# Mutations in a minibinder against a Gulosibacter glycerophosphodiester phosphodiesterase

The target was a glycerophosphodiester phosphodiesterase family protein from Gulosibacter. Its binding site comprised several helical segments and the loops beside them, and its partner was a 64-residue minibinder. All structures and binding effects described here were predicted by a model, and experiments might show otherwise.

Target sequence: MHYFDQQTPRVIAHRGESSTAPENTAAAFHSALELGADVLETDIHVTADNRAVLWHDPVLARWDDTPTVISSLTLAQLQSRRRGPHHILELGEALAQFPRTRFNIDVKTPAAIAATATAIRETGASHRVLLTSFDQRTIDALRALVPDSFFGTGQQAVMQAVIAVALRSKRLLRRALDGADAVQIPAAVRGLSLVSPRLMDAYRRHAREVHVWTVNDAELMQRLLVVGVAGIITDQPALARQVIDRVEDGAGAQE

Starting binder sequence: MKKKPKEIMEDALIEVLKFVFENGDIDLDMDIDFDKIYNDEKLQLEFAKQLKKLLEKLKKIKKN

Backbone model:
């Protein structure tokens, strides 16, 4: 399985589907897939004993209402802090439990680089995983360790690409997006559209796909699909599937 | 509440970029050393001031 072998547009389930189960849990992932997700998106922190775990914040406040720092706990200690029937997953555990699923993995700290790479290698999941981080240095380190995986862009690289387009500098644009398989962006930053035609043309020349996060509004999903966005990162995978189906039906009906 | 120099610079940069992309025919002509600017808070504040002046200039040109 190769991450990009699937038809686009993709439904990318942001931390799974969490209306009835906590985010980033096995139950949230099962729900997202049942509702039509093509890709599961998740976040990585690291434990005191160097295990990559699926959680967005560095602390457990939104899990168990404590100020506990994930990196202060071993994997066993972290997983003993259950939320009903749910535990926080280790990355290798998640990749093994969902062996035919594409994962979009956001590595939140450079401290998690080695543990992330180890989990991907030990499960044989490299070809079905896209890795990204806010920090481009983290992305570059992951690329060195798991070169057969796919990669996104850091926040600074996206802004440098936008500036490069404004400067009409092909060299700066190529440098900003070097090694990116997907450009994963918000639709706008403080009123600056990141999905204008000029920007979309630039991204699509230098990356395989553009994905937009986090989109939960059906009208916005439709507009993004029309301008060539290939992945919708969403909390509502069923809605995204319905919108994609509607857009595809409308295109067929235009004869 | 108090914005850091990097944030002030990025705010000003985004306003220039919004104007450029909203007005189609405008290209920026700037020589930018991002590595140097991102490592120096005084340069960040100075660049923010230059970007604000540039935006005012661009608005006057397009108005005519």
């Amino acid at each position: 399985m190769h991450y990009f072998d699937q038809q686009t547009p993709r439904v990318i389930a942001h931390r799974g589907e969490s209306s009835t189960a906590p985010e980033n849990t096995a139950a949230a992932f099962h729900s997202a897939l049942e509702l039509g997700a093509d890709v599961l998106e998740t976040d990585i922190h690291v434990t005191a004993d160097n295990r990559a775990v699926l959680w967005h914040d560095p602390v457990l406040a939104r899990w168990d209402d404590t100020p506990t720092v994930i990196s202060s706990l071993t994997l066993a200690q972290l997983q003993s802090r259950r939320r009903g029937p749910h535990h926080i997953l280790e990355l290798g555990e998640a990749l093994a439990q969902f062996p035919r699923t594409r994962f979009n993995i956001d590595v939140k700290t450079p401290a998690a680089i080695a543990a992330t790479a180890t989990a991907i290698r030990e499960t044989g999941a490299s070809h079905r995983v896209l890795l990204t981080s806010f920090d481009q240095r983290t992305i570059d380190a992951l690329r060195a360790l798991v070169p057969d995986s796919f990669f996104g862009t850091g926040q600074q690289a996206v802004m440098q690409a936008v500036i490069a387009v404004a400067l009409r500098s092909k060299r700066l644009l190529r440098r900003a997006l070097d090694g990116a398989d997907a450009v994963q962006i918000p639709a706008a930053v403080r009123g600056l559209s990141l999905v204008s035609p000029r920007l979309m043309d630039a991204y699509r020349r230098h990356a395989r796909e553009v994905h937009v996060w986090t989109v939960n509004d059906a009208e916005l999903m439709q507009r993004l699909l029309v301008v060539g966005v290939a992945g919708i990162i969403t909390d509502q995978p069923a809605l995204a599937r319905q919108v994609i189906d509607r857009v595809e039906d409308g295109a067929g009906a235009q004869e | 509440m108090k914005k850091k120099p990097k944030e002030i610079m990025e705010d000003a940069l985004i306003e220039v970029l919004k104007f450029v992309f909203e007005n189609g025919d405008i290209d920026l002509d700037m020589d930018i050393d991002f590595d140097k600017i991102y490592n120096d808070e005084k340069l960040q504040l100075e660049f923010a001031k230059q970007l604000k002046k540039l935006l005012e200039k661009l608005k006057k040109i397009k108005k005519n």

At the start, the binder's first helix lay against target residues V162, I163, V165, A166, R198 and L199 and the target loop from R190 to L192. A binder loop also met I163 and A166 and reached target L167 and R168. Throughout, residues numbered above 64 belong to the target, and all mutations were in the binder. Each mutant was made from, and compared with, the best design so far, called the reference.

## M30I

By the model, M30I was about as likely to bind as the starting design, and it was not retained. Methionine at this loop position only grazed target L167, and isoleucine did the same. Exchanging hydrophobic side chains at so marginal a contact apparently mattered little.

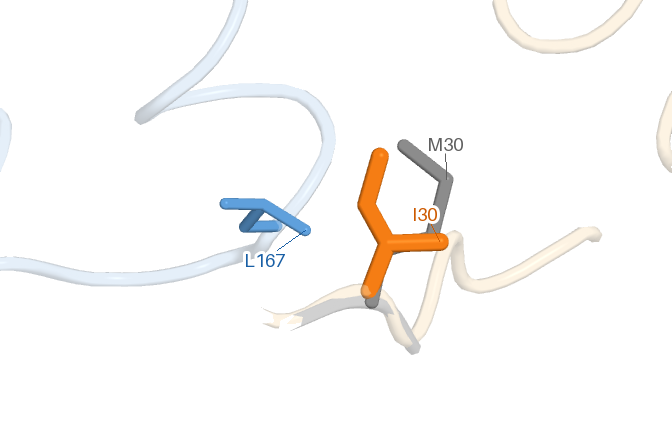
M30I beside target L167, with the old side chain in gray, the new one in orange and the target residue in blue. These views use one predicted model apiece and draw its polar contacts as dashes; some don't hold up in repeat predictions, and the text doesn't count them.

## D11E/K18F/L28V

This triple mutant came out far behind in the prediction and was set aside. In the reference, D11 on the first helix formed a salt bridge with target R190, and K18 lay against G191 and L192. In the binder loop, L28 touched A166 and L167 and made a backbone hydrogen bond to A166. The mutant could not be placed reliably on the target, so there were no new contacts to compare, and no single mutation could be blamed.

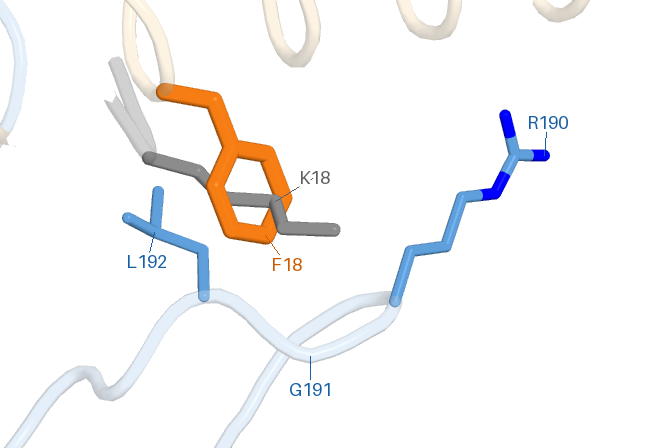
The K18F mutation with target R190, G191 and L192.

## I14Q

I14Q was computed to be strongly unfavorable, leaving the reference unchanged. Isoleucine on the first helix had rested against target R190, whereas the glutamine mutant had no dependable bound arrangement. With hydrophobic M159, V189 and L192 nearby, a polar amide may have had to shed water without finding hydrogen bonds in return.

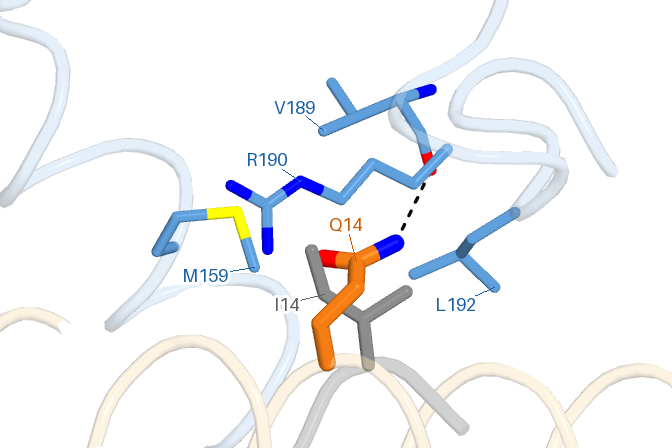
I14Q with target M159, V189, R190 and L192.

## K18E

The charge reversal K18E made the binder much less likely to bind, by the model, and was dropped. The lysine had reached from the first helix to target G191 and L192; with glutamate, the position of the binder became uncertain. Lysine's long hydrocarbon stem can serve as a packing surface, which the shorter glutamate perhaps could not supply. The contacts did not reveal whether charge also mattered.

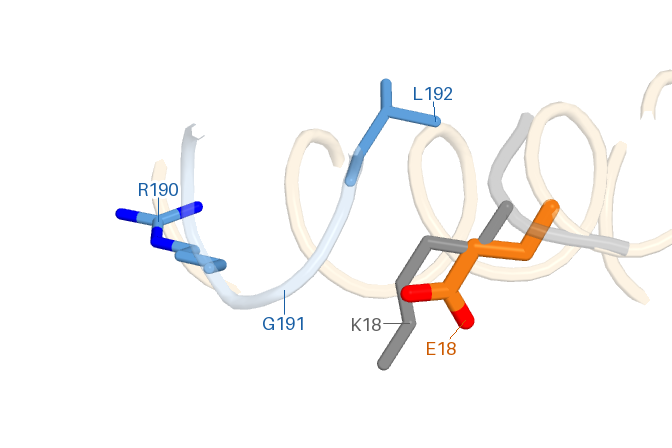
K18E beside target R190, G191 and L192.

## F21K

F21K fell far behind the reference in the prediction and was discarded. The phenylalanine, on the first helix, had sat among target V162, V165, A166, R198 and L199. The model found no convincing placement for the lysine mutant. A flexible, positively charged side chain was probably a poor substitute for a ring in a largely nonpolar pocket bordered by arginine.

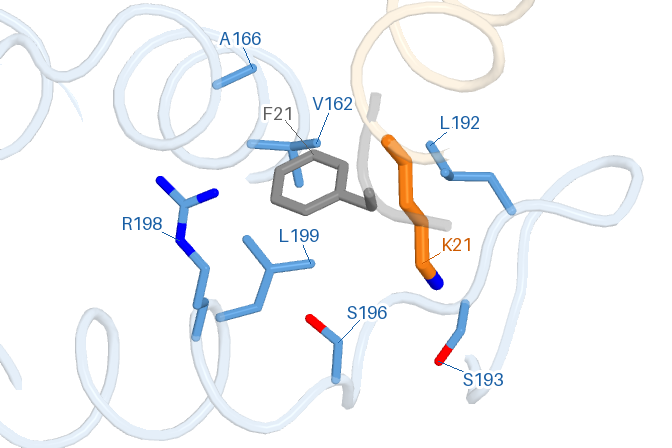
F21K with target V162, A166, L192, S193, S196, R198 and L199.

## G24Y

The G24Y mutation was computed to be unfavorable and was not kept. This loop glycine had only brushed target R168 and R198, and the tyrosine mutant gave no trustworthy complex. Such faint contacts did not explain the loss, although the loop may have needed glycine's small size or backbone freedom.

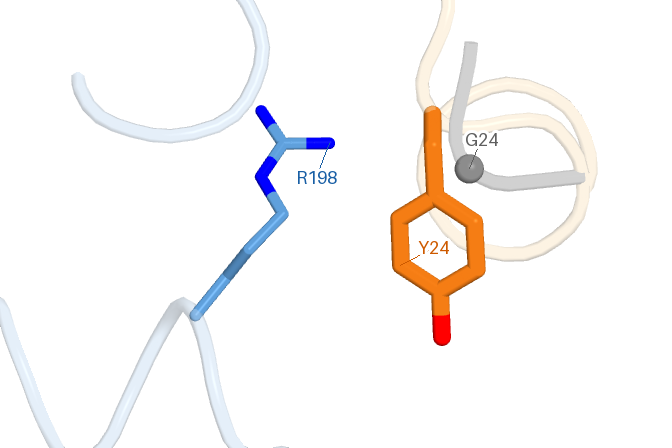
G24Y near target R198.

## L28E

With L28E the binder was less likely to bind, by the model, so the starting design remained the reference. Leucine's packing against target A166 and L167 dwindled to a glancing contact with L167, and the backbone hydrogen bond to A166 disappeared. Binder D27 lost its salt bridge to R168, while binder D25 gained bridges to R168 and R198. The loop seemed to have shifted, with the new ion pairs failing to compensate for its lost hydrophobic anchor.

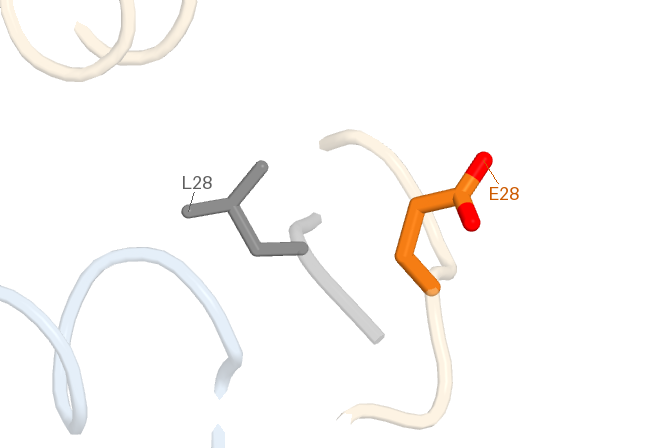
L28E, with the old binder laid onto the new pose and no target residue close enough to be drawn.

## I14W

I14W came out ahead in the prediction and became the reference. Where isoleucine had leaned on target R190, tryptophan also reached M159, V162, V189, L192 and L194. Binder E10 and L13 gained packing against M159, and F21 against L192, although L17 lost its packing with L192 and L28 with A166.

The broad indole ring appeared to fill a hydrophobic space between the target's helix and loop. That reading also suited the earlier result with glutamine, which offered little nonpolar surface.

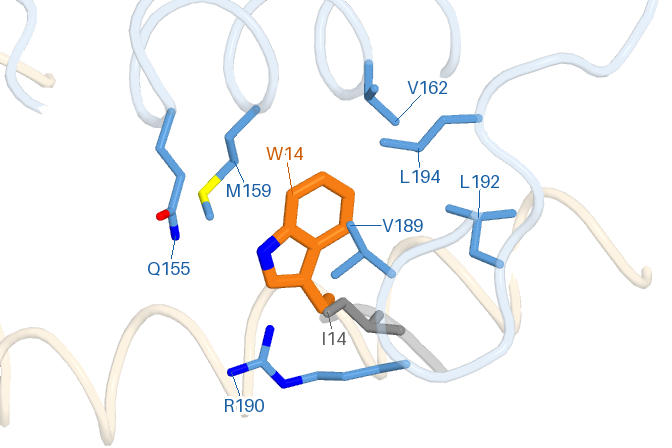
I14W with target Q155, M159, V162, V189, R190, L192 and L194.

## D35F

Added to the I14W reference, D35F was computed to be unfavorable and was set aside. The loop aspartate had made only slight contact with target R137. Phenylalanine found no lasting partner, and the hydrogen bond from binder N39 to R137 was lost. In this setting, the mutation apparently added a hydrophobic ring without burying it against the target.

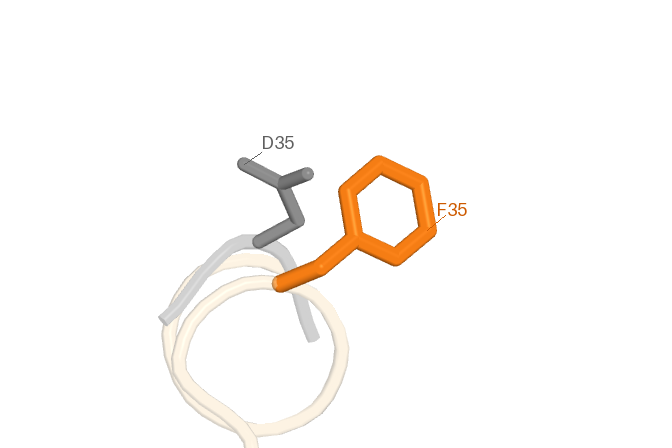
D35F, with no target residue near enough to be drawn.

## E10Q/L13F/F21H

Together, these mutations in the first helix left the binder much less likely to bind, by the model, and none was retained. Q10 still touched target M159 but lacked the glutamate's hydrogen bond to Q155. F13 met M159 and I163, as leucine had. H21 kept only L192, giving up V162, V165, A166, R198 and L199.

The withdrawal of the smaller, more polar histidine from that pocket was a plausible cause, in line with F21K. Its effect could not, however, be separated from those of the other mutations.

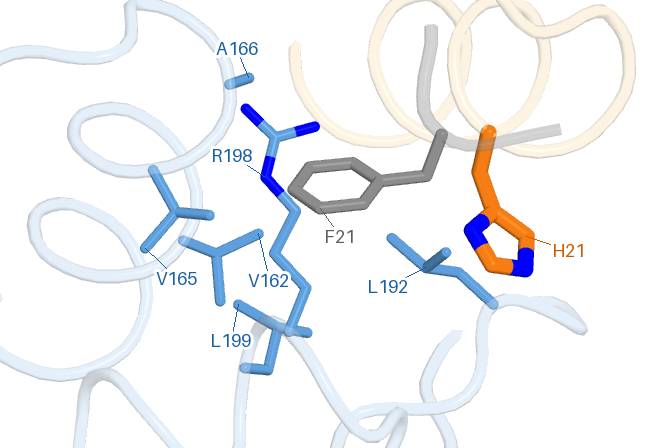
The F21H mutation with target V162, V165, A166, L192, R198 and L199.

## W14F

In the prediction, W14F came out behind, and tryptophan stayed. Phenylalanine preserved the contacts with target M159, V189, R190 and L192 but did not reach V162 or L194. Binder E10 and L13 lost their packing against M159, and E10 its hydrogen bond to Q155, while L17 regained L192 and L28 regained A166. The interface thus partly reverted to its starting pattern, suggesting that the size of the indole mattered beyond aromatic character alone.

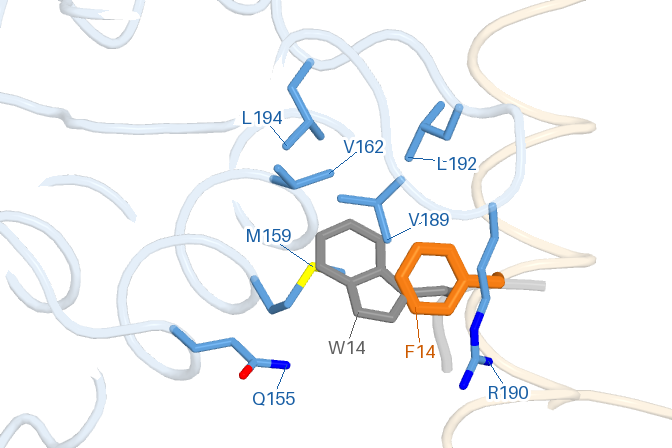
W14F with target Q155, M159, V162, V189, R190, L192 and L194.

## N39W

N39W was computed to be roughly neutral, and the reference did not change. The loop asparagine had formed a hydrogen bond with target R137, and tryptophan lay against the same residue instead. Aromatic rings often associate well with arginine, so one interaction may simply have replaced another of similar worth.

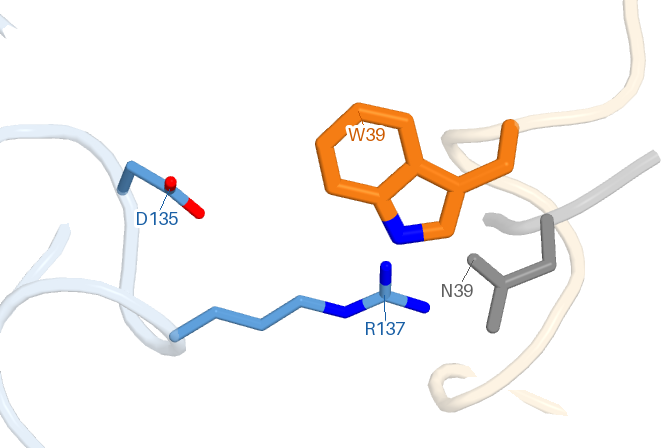
N39W beside target D135 and R137.

## D11W/L17F/Y38M

This combination was computed to be strongly unfavorable and was rejected. On the first helix, W11 rested on target R190 in place of the aspartate's salt bridge, and F17 added A166 to leucine's contacts with V162 and I163. In the loop, M38 touched Q156 as tyrosine had. Elsewhere, binder K18 lost its packing against R190 and L192, and N39 its hydrogen bond to R137.

The missing ion pair, or crowding by larger side chains on the helix, could have been responsible, but none of these mutations was tested alone.

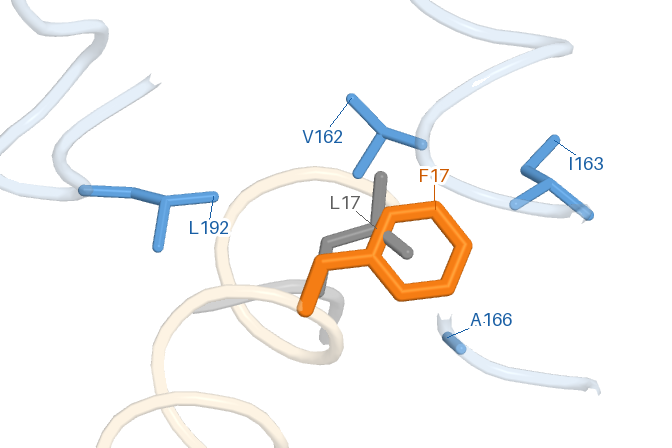
The L17F mutation with target V162, I163, A166 and L192.

## D11N/L28S/D29N

The prediction put this mutant far behind, and the I14W design remained the reference. N11 made a hydrogen bond to target R190 where aspartate had made a salt bridge. S28 scarcely reached L167, against which leucine had packed, and N29 lost the aspartate's faint contact with that residue. The hydrogen bond from binder N39 to R137 also went.

New salt bridges joined binder D25 to R168 and R198, and binder D31 to R171. As with L28E, extra ion pairs did not appear to rescue a design with a polar residue at position 28, though the loss of charge at position 11 may have contributed here.

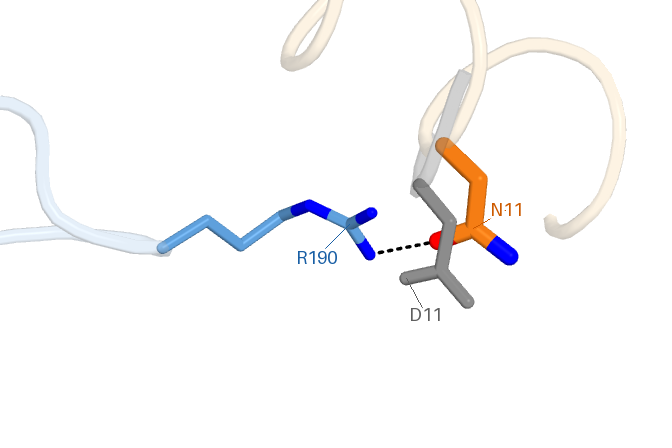
The D11N mutation beside target R190.

## Y38F

Y38F made the binder more likely to bind, by the model, and joined I14W in the reference. The loop ring kept its contact with target Q156 and gained one with M159. Hydrogen bonds from binder E10 to Q155 and from N39 to R137 were lost. Removing the hydroxyl probably let the ring settle against the nonpolar methionine, a gain that seemed to outweigh those polar contacts.

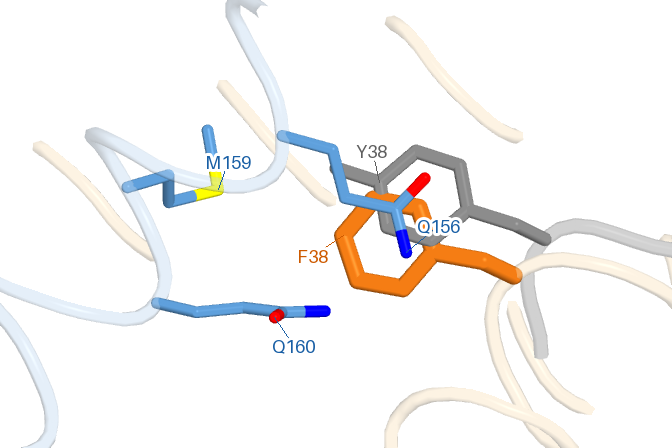
Y38F with target Q156, M159 and Q160.

## M30F/D35F/N39W

These loop mutations were together computed to be favorable, and all were carried forward. F30 packed against target L167, which methionine had only grazed. D35, which in this reference formed a salt bridge with R175, gave way to a ring lying among Q160, L172, R175 and A176. N39 had lacked a steady partner, whereas W39 met R137 and Q156. The unchanged binder F34 exchanged its packing on Q160 for a backbone hydrogen bond and gained contacts with L167 and L172.

Earlier, D35F alone had been unfavorable and N39W alone neutral in the prediction. The aromatic residues may have helped one another seat the loop, but M30F was never isolated and Y38F was now present, so the credit could not be assigned to any one mutation.

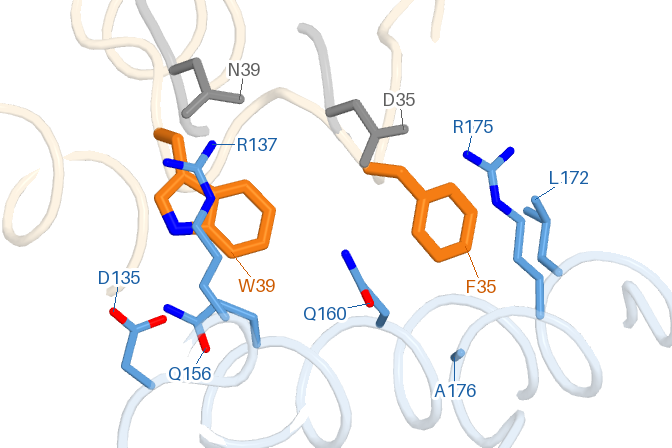
D35F and N39W with target D135, R137, Q156, Q160, L172, R175 and A176.

## The resulting design: I14W/M30F/D35F/Y38F/N39W

The best design came out far ahead of the starting binder in the prediction, and its interface was modelled with confidence.

Final binder sequence: MKKKPKEIMEDALWEVLKFVFENGDIDLDFDIDFFKIFWDEKLQLEFAKQLKKLLEKLKKIKKN

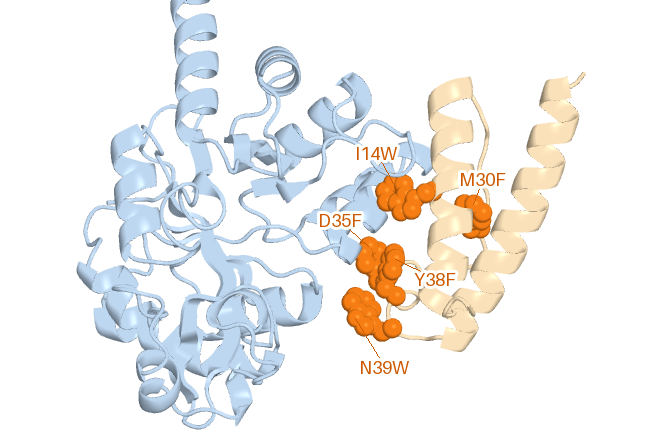
The whole final complex, with the target in pale blue, the binder in pale orange and the side chains that differ from the start as orange spheres.

## What this target wanted from a binder

The predictions favored large hydrophobic anchors on the binder's first helix: tryptophan at position 14, between target M159 and V162 and the V189 to L194 loop, and phenylalanine at 21, in the pocket around V165, A166 and L199. Binder L13 and L17 covered I163, K18 lay along G191 and L192, and D11 paired with R190, although the case for aspartate rested on combined mutants.

In the binder loop, the predictions favored leucine at 28 against target A166 and L167, and phenylalanine at 38 against Q156 and M159. Alongside F34, the aromatic set of F30, F35 and W39 extended the interface toward L172, A176 and R137, a benefit seen only as a group.

The changes to avoid, by the model, were polar or charged replacements at binder positions 14, 21 and 28, a smaller ring at 14, glutamate at 18 and tyrosine at 24. Although arginines ringed the site, added salt bridges did not appear to make up for lost hydrophobic packing.